Nanobody variants against a cyanobacterial acetyltransferase

A phenylalanine sits on one helix of this target, an acetyltransferase from Cyanobacteriota, in a site that mixes greasy and charged side chains. Every structure and outcome here is a computed prediction, untested at the bench.

The target, possibly one domain of the protein: MLDQQKRLCSPEEIEQAITELERYRERIVNDLFQSARRVDVPHKTAMANIGKNPEIMRIDAKIEALQAKQSQLR

The starting nanobody: ELQLVESGGGLVQAGGSLTVSCAASGFTFSHAQMHWSRQAPGKERELVATIFLRGIIIYADTVKGRFTISRDNAKNTLYLQMNSLKPEDTAMYYCARVTSFSKGSVYWGQGTQVTVSG

That phenylalanine is target Phe33. Numbering runs sequentially along each chain and follows no antibody scheme. Each variant is built from and compared with the parent, the best design so far.

Binder Ile58, in CDR2, rests against target Phe33 and Arg37. Does changing isoleucine 58 to phenylalanine do anything to binding?

Result: Yes, it weakens predicted binding. No reliable pose emerges, and the ring may be too bulky here.

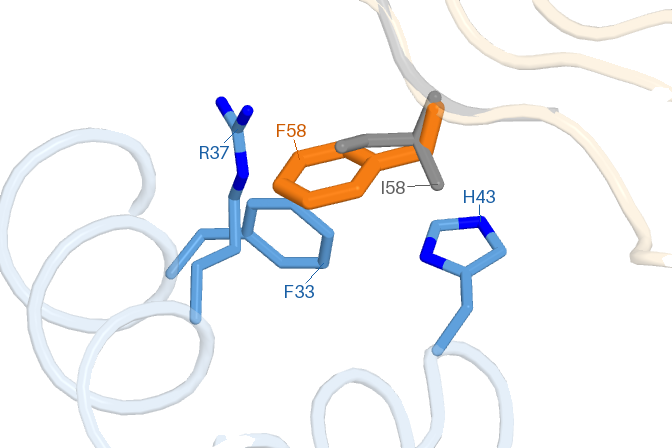
Isoleucine 58 to phenylalanine on the parent's pose, with the old side chain gray, the new one orange and target Phe33, Arg37 and His43 blue. Dashes in these pictures mark polar contacts in a single prediction; a bond that most other predictions lack is treated as absent in the text.

Binder Ile56 touches target Asn30 and Gln34. Does isoleucine 56 to tyrosine hurt binding?

Result: Yes, predicted binding suffers. The binder's placement becomes uncertain, perhaps because tyrosine crowds the helix.

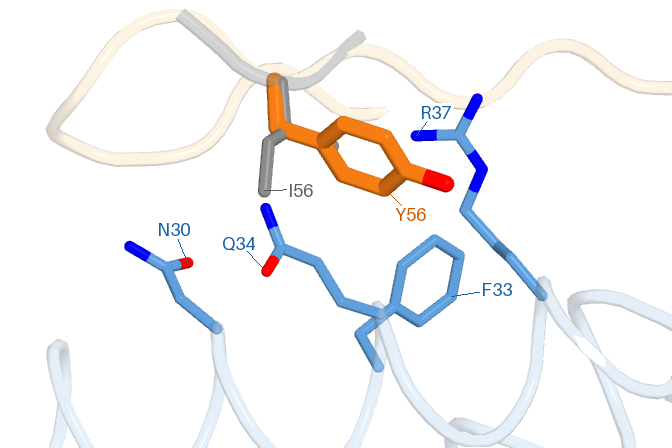
Isoleucine 56 to tyrosine on the parent's pose, near target Asn30, Phe33 and Gln34.

In CDR3, binder Phe101 nestles among target Arg25, Val29, Met47, Ile50 and Ile56, its backbone hydrogen-bonded to target Asp60. Is phenylalanine 101 to methionine better than the parent, worse or the same?

Result: Worse, by prediction, with no dependable pose. A flexible chain probably fills this mostly hydrophobic pocket less well than a ring.

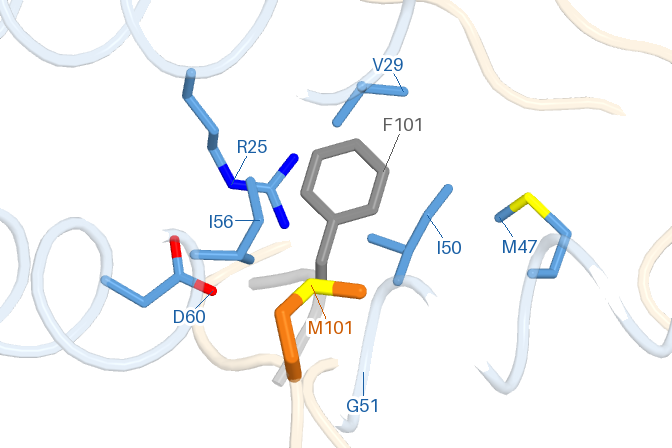
Phenylalanine 101 to methionine, among target Val29, Met47, Ile50 and Ile56.

Binder His31, in CDR1, leans on target Thr19. What consequence does histidine 31 to glutamate have?

Result: Modelled binding becomes weaker. The new contacts are uncertain, though nearby target Glu22 might repel the added negative charge.

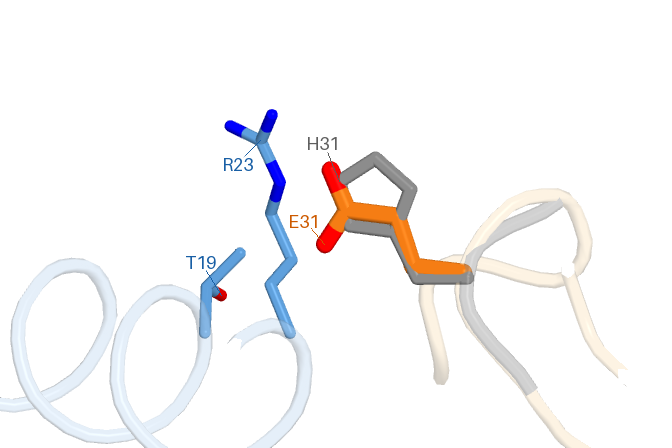
Histidine 31 to glutamate on the parent's pose, beside target Thr19 and Arg23.

Binder Phe52, in CDR2, lies against target Val29, Asn30 and Phe33. Is phenylalanine 52 to tyrosine harmful or helpful?

Result: Harmful, the prediction suggests. The pose is unresolved, and there may be no room for the extra hydroxyl.

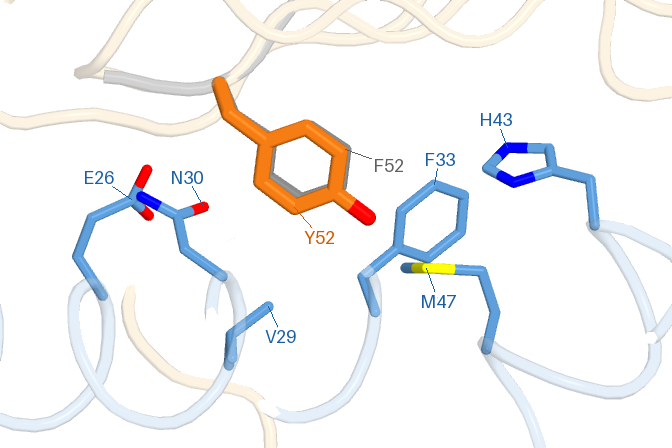
Phenylalanine 52 to tyrosine on the parent's pose, by target Val29, Asn30 and Phe33.

Against that same target patch, does phenylalanine 52 to tryptophan reduce the binder's hold?

Result: Yes, the predicted hold is reduced. Again no trustworthy pose appears, consistent with limited space.

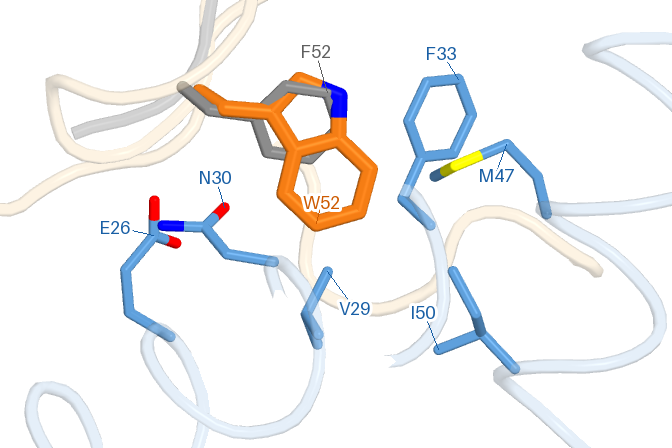
Phenylalanine 52 to tryptophan on the parent's pose, by target Val29, Phe33 and Met47.

Back in the hydrophobic pocket that binder Phe101 fills, does phenylalanine 101 to alanine affect binding at all?

Result: Yes, it weakens computed binding and leaves the pose in doubt. A methyl group presumably leaves the pocket largely empty.

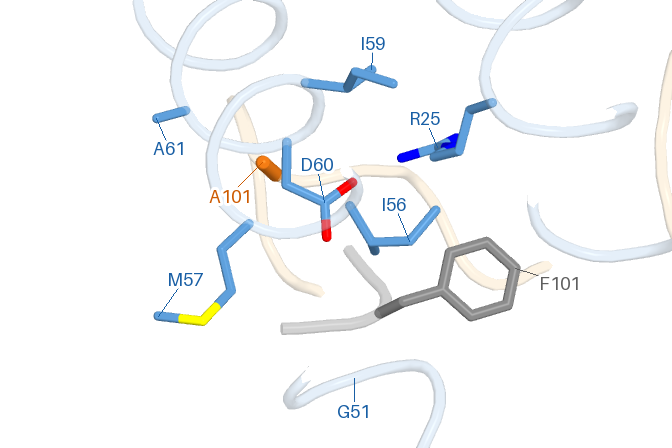
Phenylalanine 101 to alanine on the parent's pose, near target Arg25, Ile56 and Asp60.

Binder Leu53 touches target Glu26 and hydrogen-bonds to it through the backbone. Binder Ser102 meets target Met57 and Asp60, with side-chain and backbone hydrogen bonds to the latter. Do leucine 53 to histidine and serine 102 to glutamine together hurt binding?

Result: Yes, binding is expected to suffer. No clear pose forms. Glutamine may be too long to keep serine's bonds, but the two effects cannot be separated.

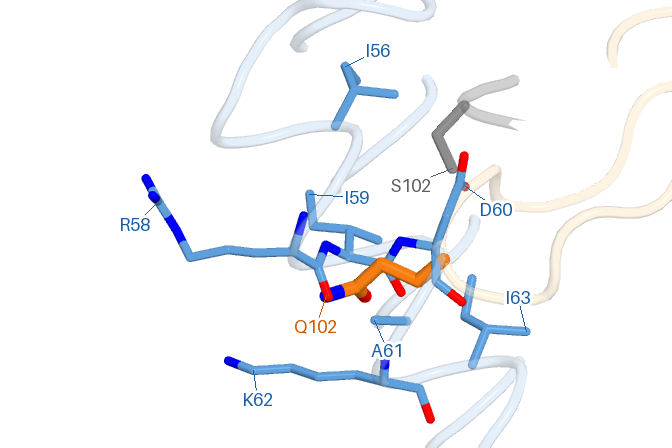
Serine 102 to glutamine on the parent's pose, near target Ile56, Asp60 and Ile63.

With binder Leu53 still resting on target Glu26, is leucine 53 to glycine better, worse or the same?

Result: Better, by prediction, and this variant replaces the starting design as parent. Gly53 gives up the packing but keeps the backbone hydrogen bond to target Glu26. Losing the side chain may let the loop settle more comfortably against the helix.

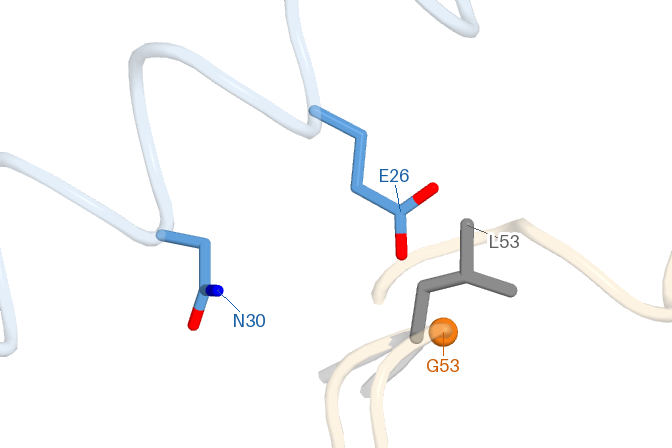
Leucine 53 to glycine, beside target Glu26 and Asn30.

In this parent, binder Gln33 only grazes target Val29 and Phe33. What does glutamine 33 to threonine do to binding?

Result: Predicted binding becomes much weaker, with no reliable pose. Such light contacts do not explain so large a loss.

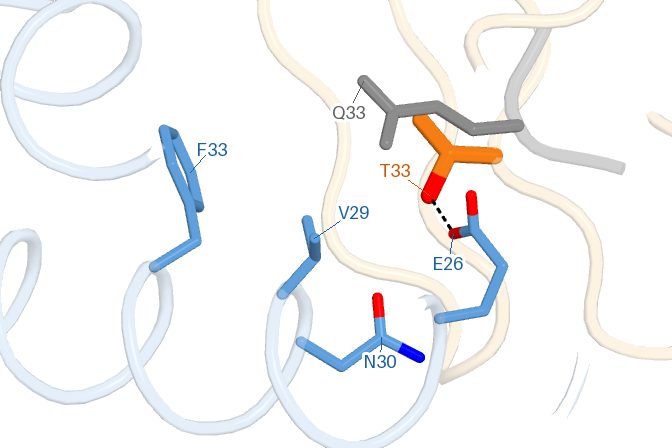
Glutamine 33 to threonine, near target Glu26, Val29 and Phe33.

Binder Phe52 covers target Val29, Asn30 and Phe33, while binder Thr99 brushes target Arg25. Is combining phenylalanine 52 to serine with threonine 99 to leucine harmful or helpful?

Result: Helpful, the prediction suggests, and both mutations carry forward. Ser52 hydrogen-bonds to target Asn30 and still touches Phe33, while Leu99 makes a backbone hydrogen bond to target Arg25. Binder Thr50 now reaches target Phe33 and His43, and binder Arg54 meets target Asn30. Binder Arg97 escapes the like charge of target Arg25, though binder His31 loses a hydrogen bond to target Arg23. A smaller residue 52 may let CDR2 sit closer, but neither mutation can take sole credit.

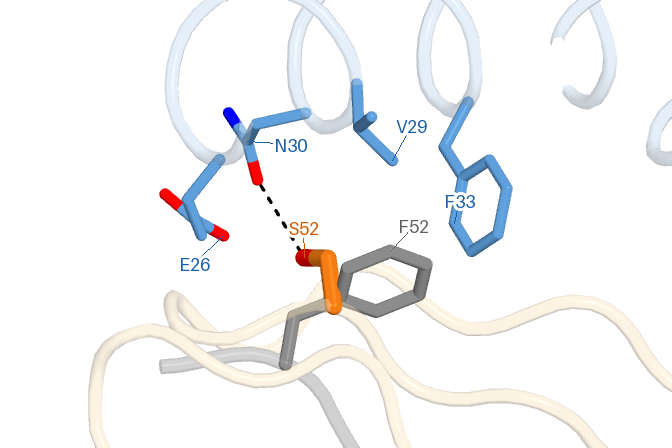
Phenylalanine 52 to serine, by target Val29, Asn30 and Phe33.

Binder Ser100 hydrogen-bonds to target Asp60. Does serine 100 to asparagine loosen the binder's hold?

Result: No, the modelled hold is about the same, and the parent stays. Asn100 touches target Asp60 without the hydrogen bond. New contacts, binder Arg54 with target Glu26 and binder Ile56 with target Asn30, may compensate.

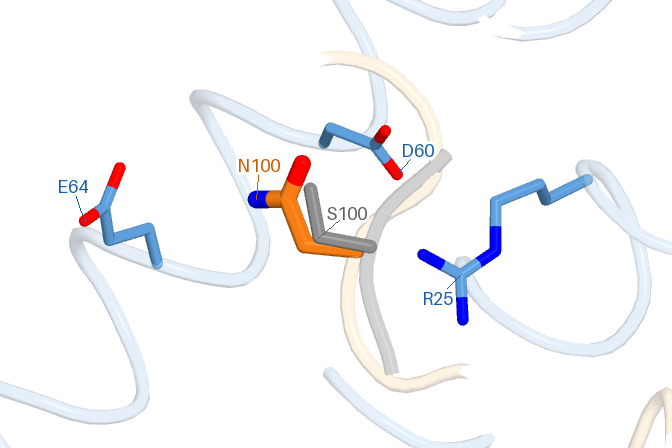
Serine 100 to asparagine, near target Arg25, Asp60 and Glu64.

Binder Gln33 now rests on target Val29. Does glutamine 33 to threonine do anything to binding in this parent?

Result: Yes, it greatly strengthens predicted binding and is kept. Thr33 makes side-chain and backbone hydrogen bonds to target Glu26 and sits against target Phe33, while binder Arg54 loses its backbone bond to that glutamate. The same mutation fared badly before Ser52 and Leu99 arrived. Plausibly, a short threonine can reach the helix only once the ring at binder position 52 is gone.

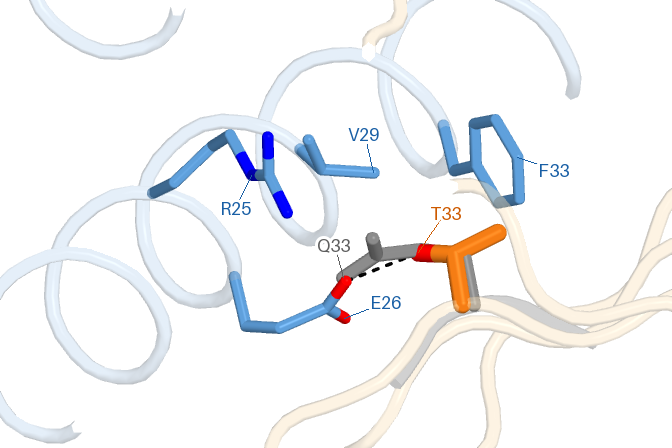
Glutamine 33 to threonine, near target Arg25, Glu26, Val29 and Phe33.

Binder Ser52 bonds to target Asn30 and touches target Phe33. Does serine 52 to tyrosine hurt binding?

Result: Yes, predicted binding suffers badly. The pose shifts and Tyr52 lands on target Glu26. Binder Thr33 loses its backbone bond to target Glu26 and its contact with Phe33, and binder His31 leaves target Glu22. Bulk here again seems to push the surfaces apart.

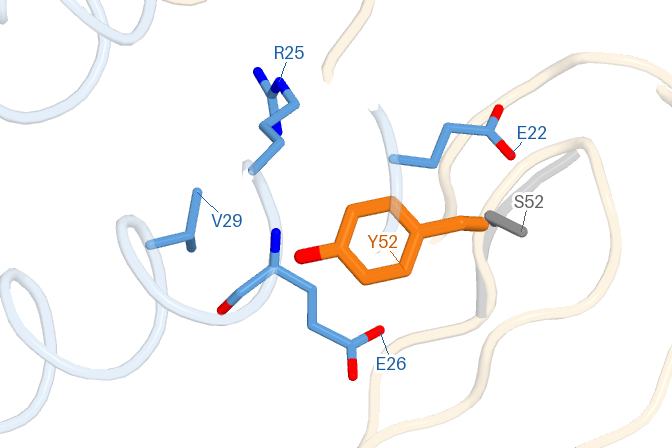
Serine 52 to tyrosine, with the parent overlaid on the new pose, near target Glu22, Arg25 and Glu26.

Binder Val98 makes only glancing contact with target Arg25 and Met47. Is valine 98 to alanine better, worse or the same?

Result: Far worse, by prediction. Ala98 still skims target Arg25, and binder Leu47 gains contact with target Met47. But binder Ser100 loses its bond to target Asp60, binder Phe101 leaves target Ile56, and binder His31 leaves target Glu22. Valine may brace CDR3 in the shape the site requires.

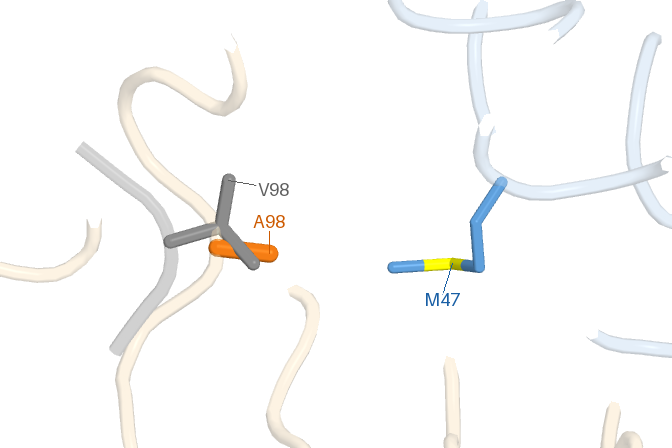
Valine 98 to alanine, beside target Met47.

Binder Gly53 has its backbone bond to target Glu26, and binder Phe101 occupies the hydrophobic pocket. What follows from glycine 53 to alanine plus phenylalanine 101 to valine?

Result: Computed binding becomes much weaker, with no credible pose. Valine probably underfills the pocket and alanine may crowd the helix, but their shares are unknown.

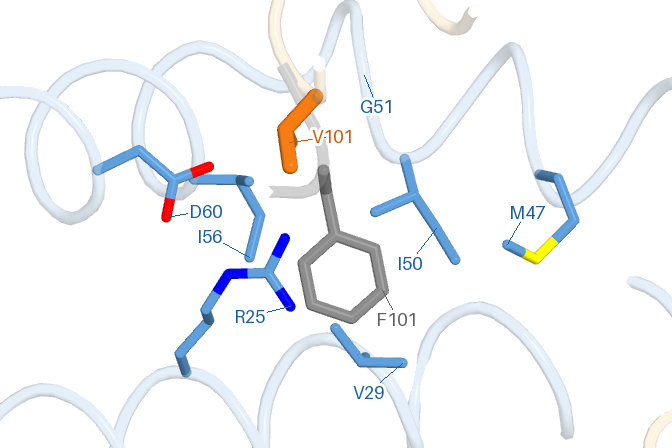
Phenylalanine 101 to valine, among target Val29, Met47, Ile50 and Ile56.

Binder His31 hydrogen-bonds to the backbone of target Thr19 and touches target Glu22 and Arg23. Binder Ile58 contacts target Phe33, Arg37 and His43. Is histidine 31 to tyrosine with isoleucine 58 to serine harmful or helpful?

Result: Very harmful, the prediction suggests. The binder adopts a different pose, with Tyr31 just reaching target Arg74 and Ser58 grazing target Glu26. Either mutation, or both, may remove an anchor.

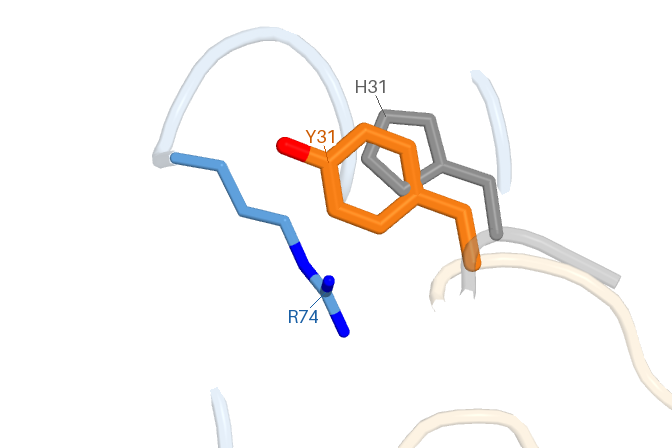
Histidine 31 to tyrosine, with the parent overlaid on the new pose, near target Arg74.

Binder Leu99 has a backbone bond to target Arg25, while binder Ser102 touches target Met57 and bonds to target Asp60. Do leucine 99 to tyrosine and serine 102 to asparagine reduce the binder's hold?

Result: Yes, the predicted hold is sharply reduced. In a shifted pose, Tyr99 hydrogen-bonds to target Glu22 and touches target Ile63, while Asn102 finds no stable contact. Binder His31 leaves target Glu22, and binder Thr33 loses target Phe33 and its backbone bond to Glu26. The new contacts seem a poor trade, though neither mutation is tested alone.

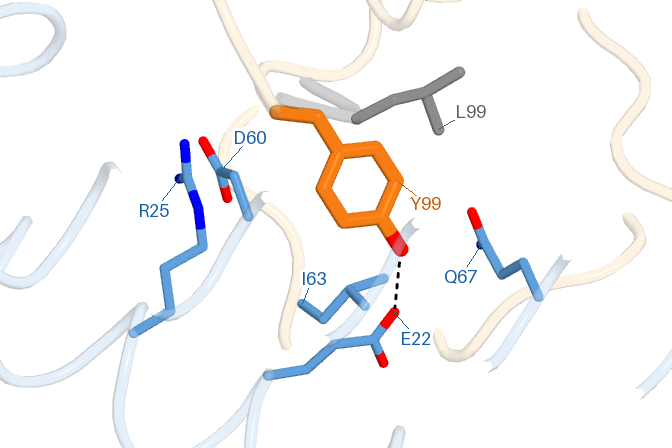
Leucine 99 to tyrosine, near target Glu22, Arg25, Asp60 and Ile63.

The best design overall carries Thr33, Ser52, Gly53 and Leu99. It is predicted to bind far better than the start, with a confidently modelled interface.

Its sequence: ELQLVESGGGLVQAGGSLTVSCAASGFTFSHATMHWSRQAPGKERELVATISGRGIIIYADTVKGRFTISRDNAKNTLYLQMNSLKPEDTAMYYCARVLSFSKGSVYWGQGTQVTVSG

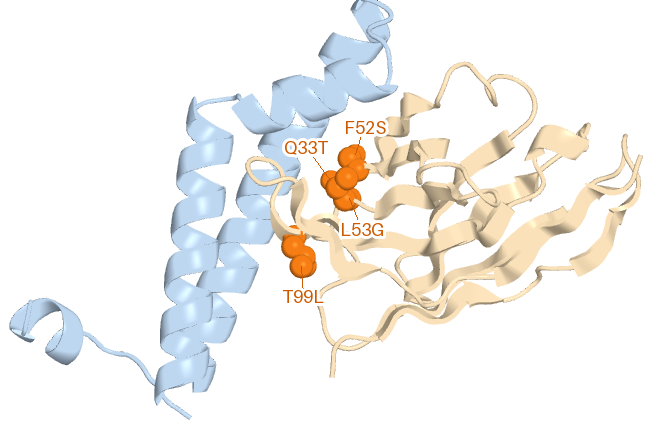
The whole final complex, with the target pale blue, the binder pale orange and side chains that differ from the start as orange spheres.

So what does this target want? In CDR3, the predictions favor phenylalanine at binder position 101, filling the pocket lined by target Val29, Met47, Ile50 and Ile56, with valine at binder position 98 as a likely brace. Binder serines 100 and 102 hydrogen-bond to target Asp60, although position 100 also accepts asparagine. Binder Leu99 adds a backbone bond to target Arg25.

Along the helix bearing target Glu26, Asn30 and Phe33, they favor small binder residues that make hydrogen bonds: Ser52, Gly53 and, with Ser52 and Leu99 in place, Thr33. Binder isoleucines 56 and 58 cover target Phe33, and binder His31 holds on near target Thr19. Binder Lys64, Arg97 and Lys103 form salt bridges with target Asp40, Glu22 and Glu64 respectively, though no variant tests them.

In the binder, the predictions disfavor bulky rings at 52, tyrosine at 56, phenylalanine at 58, glutamate at 31, and smaller side chains at 98 or 101.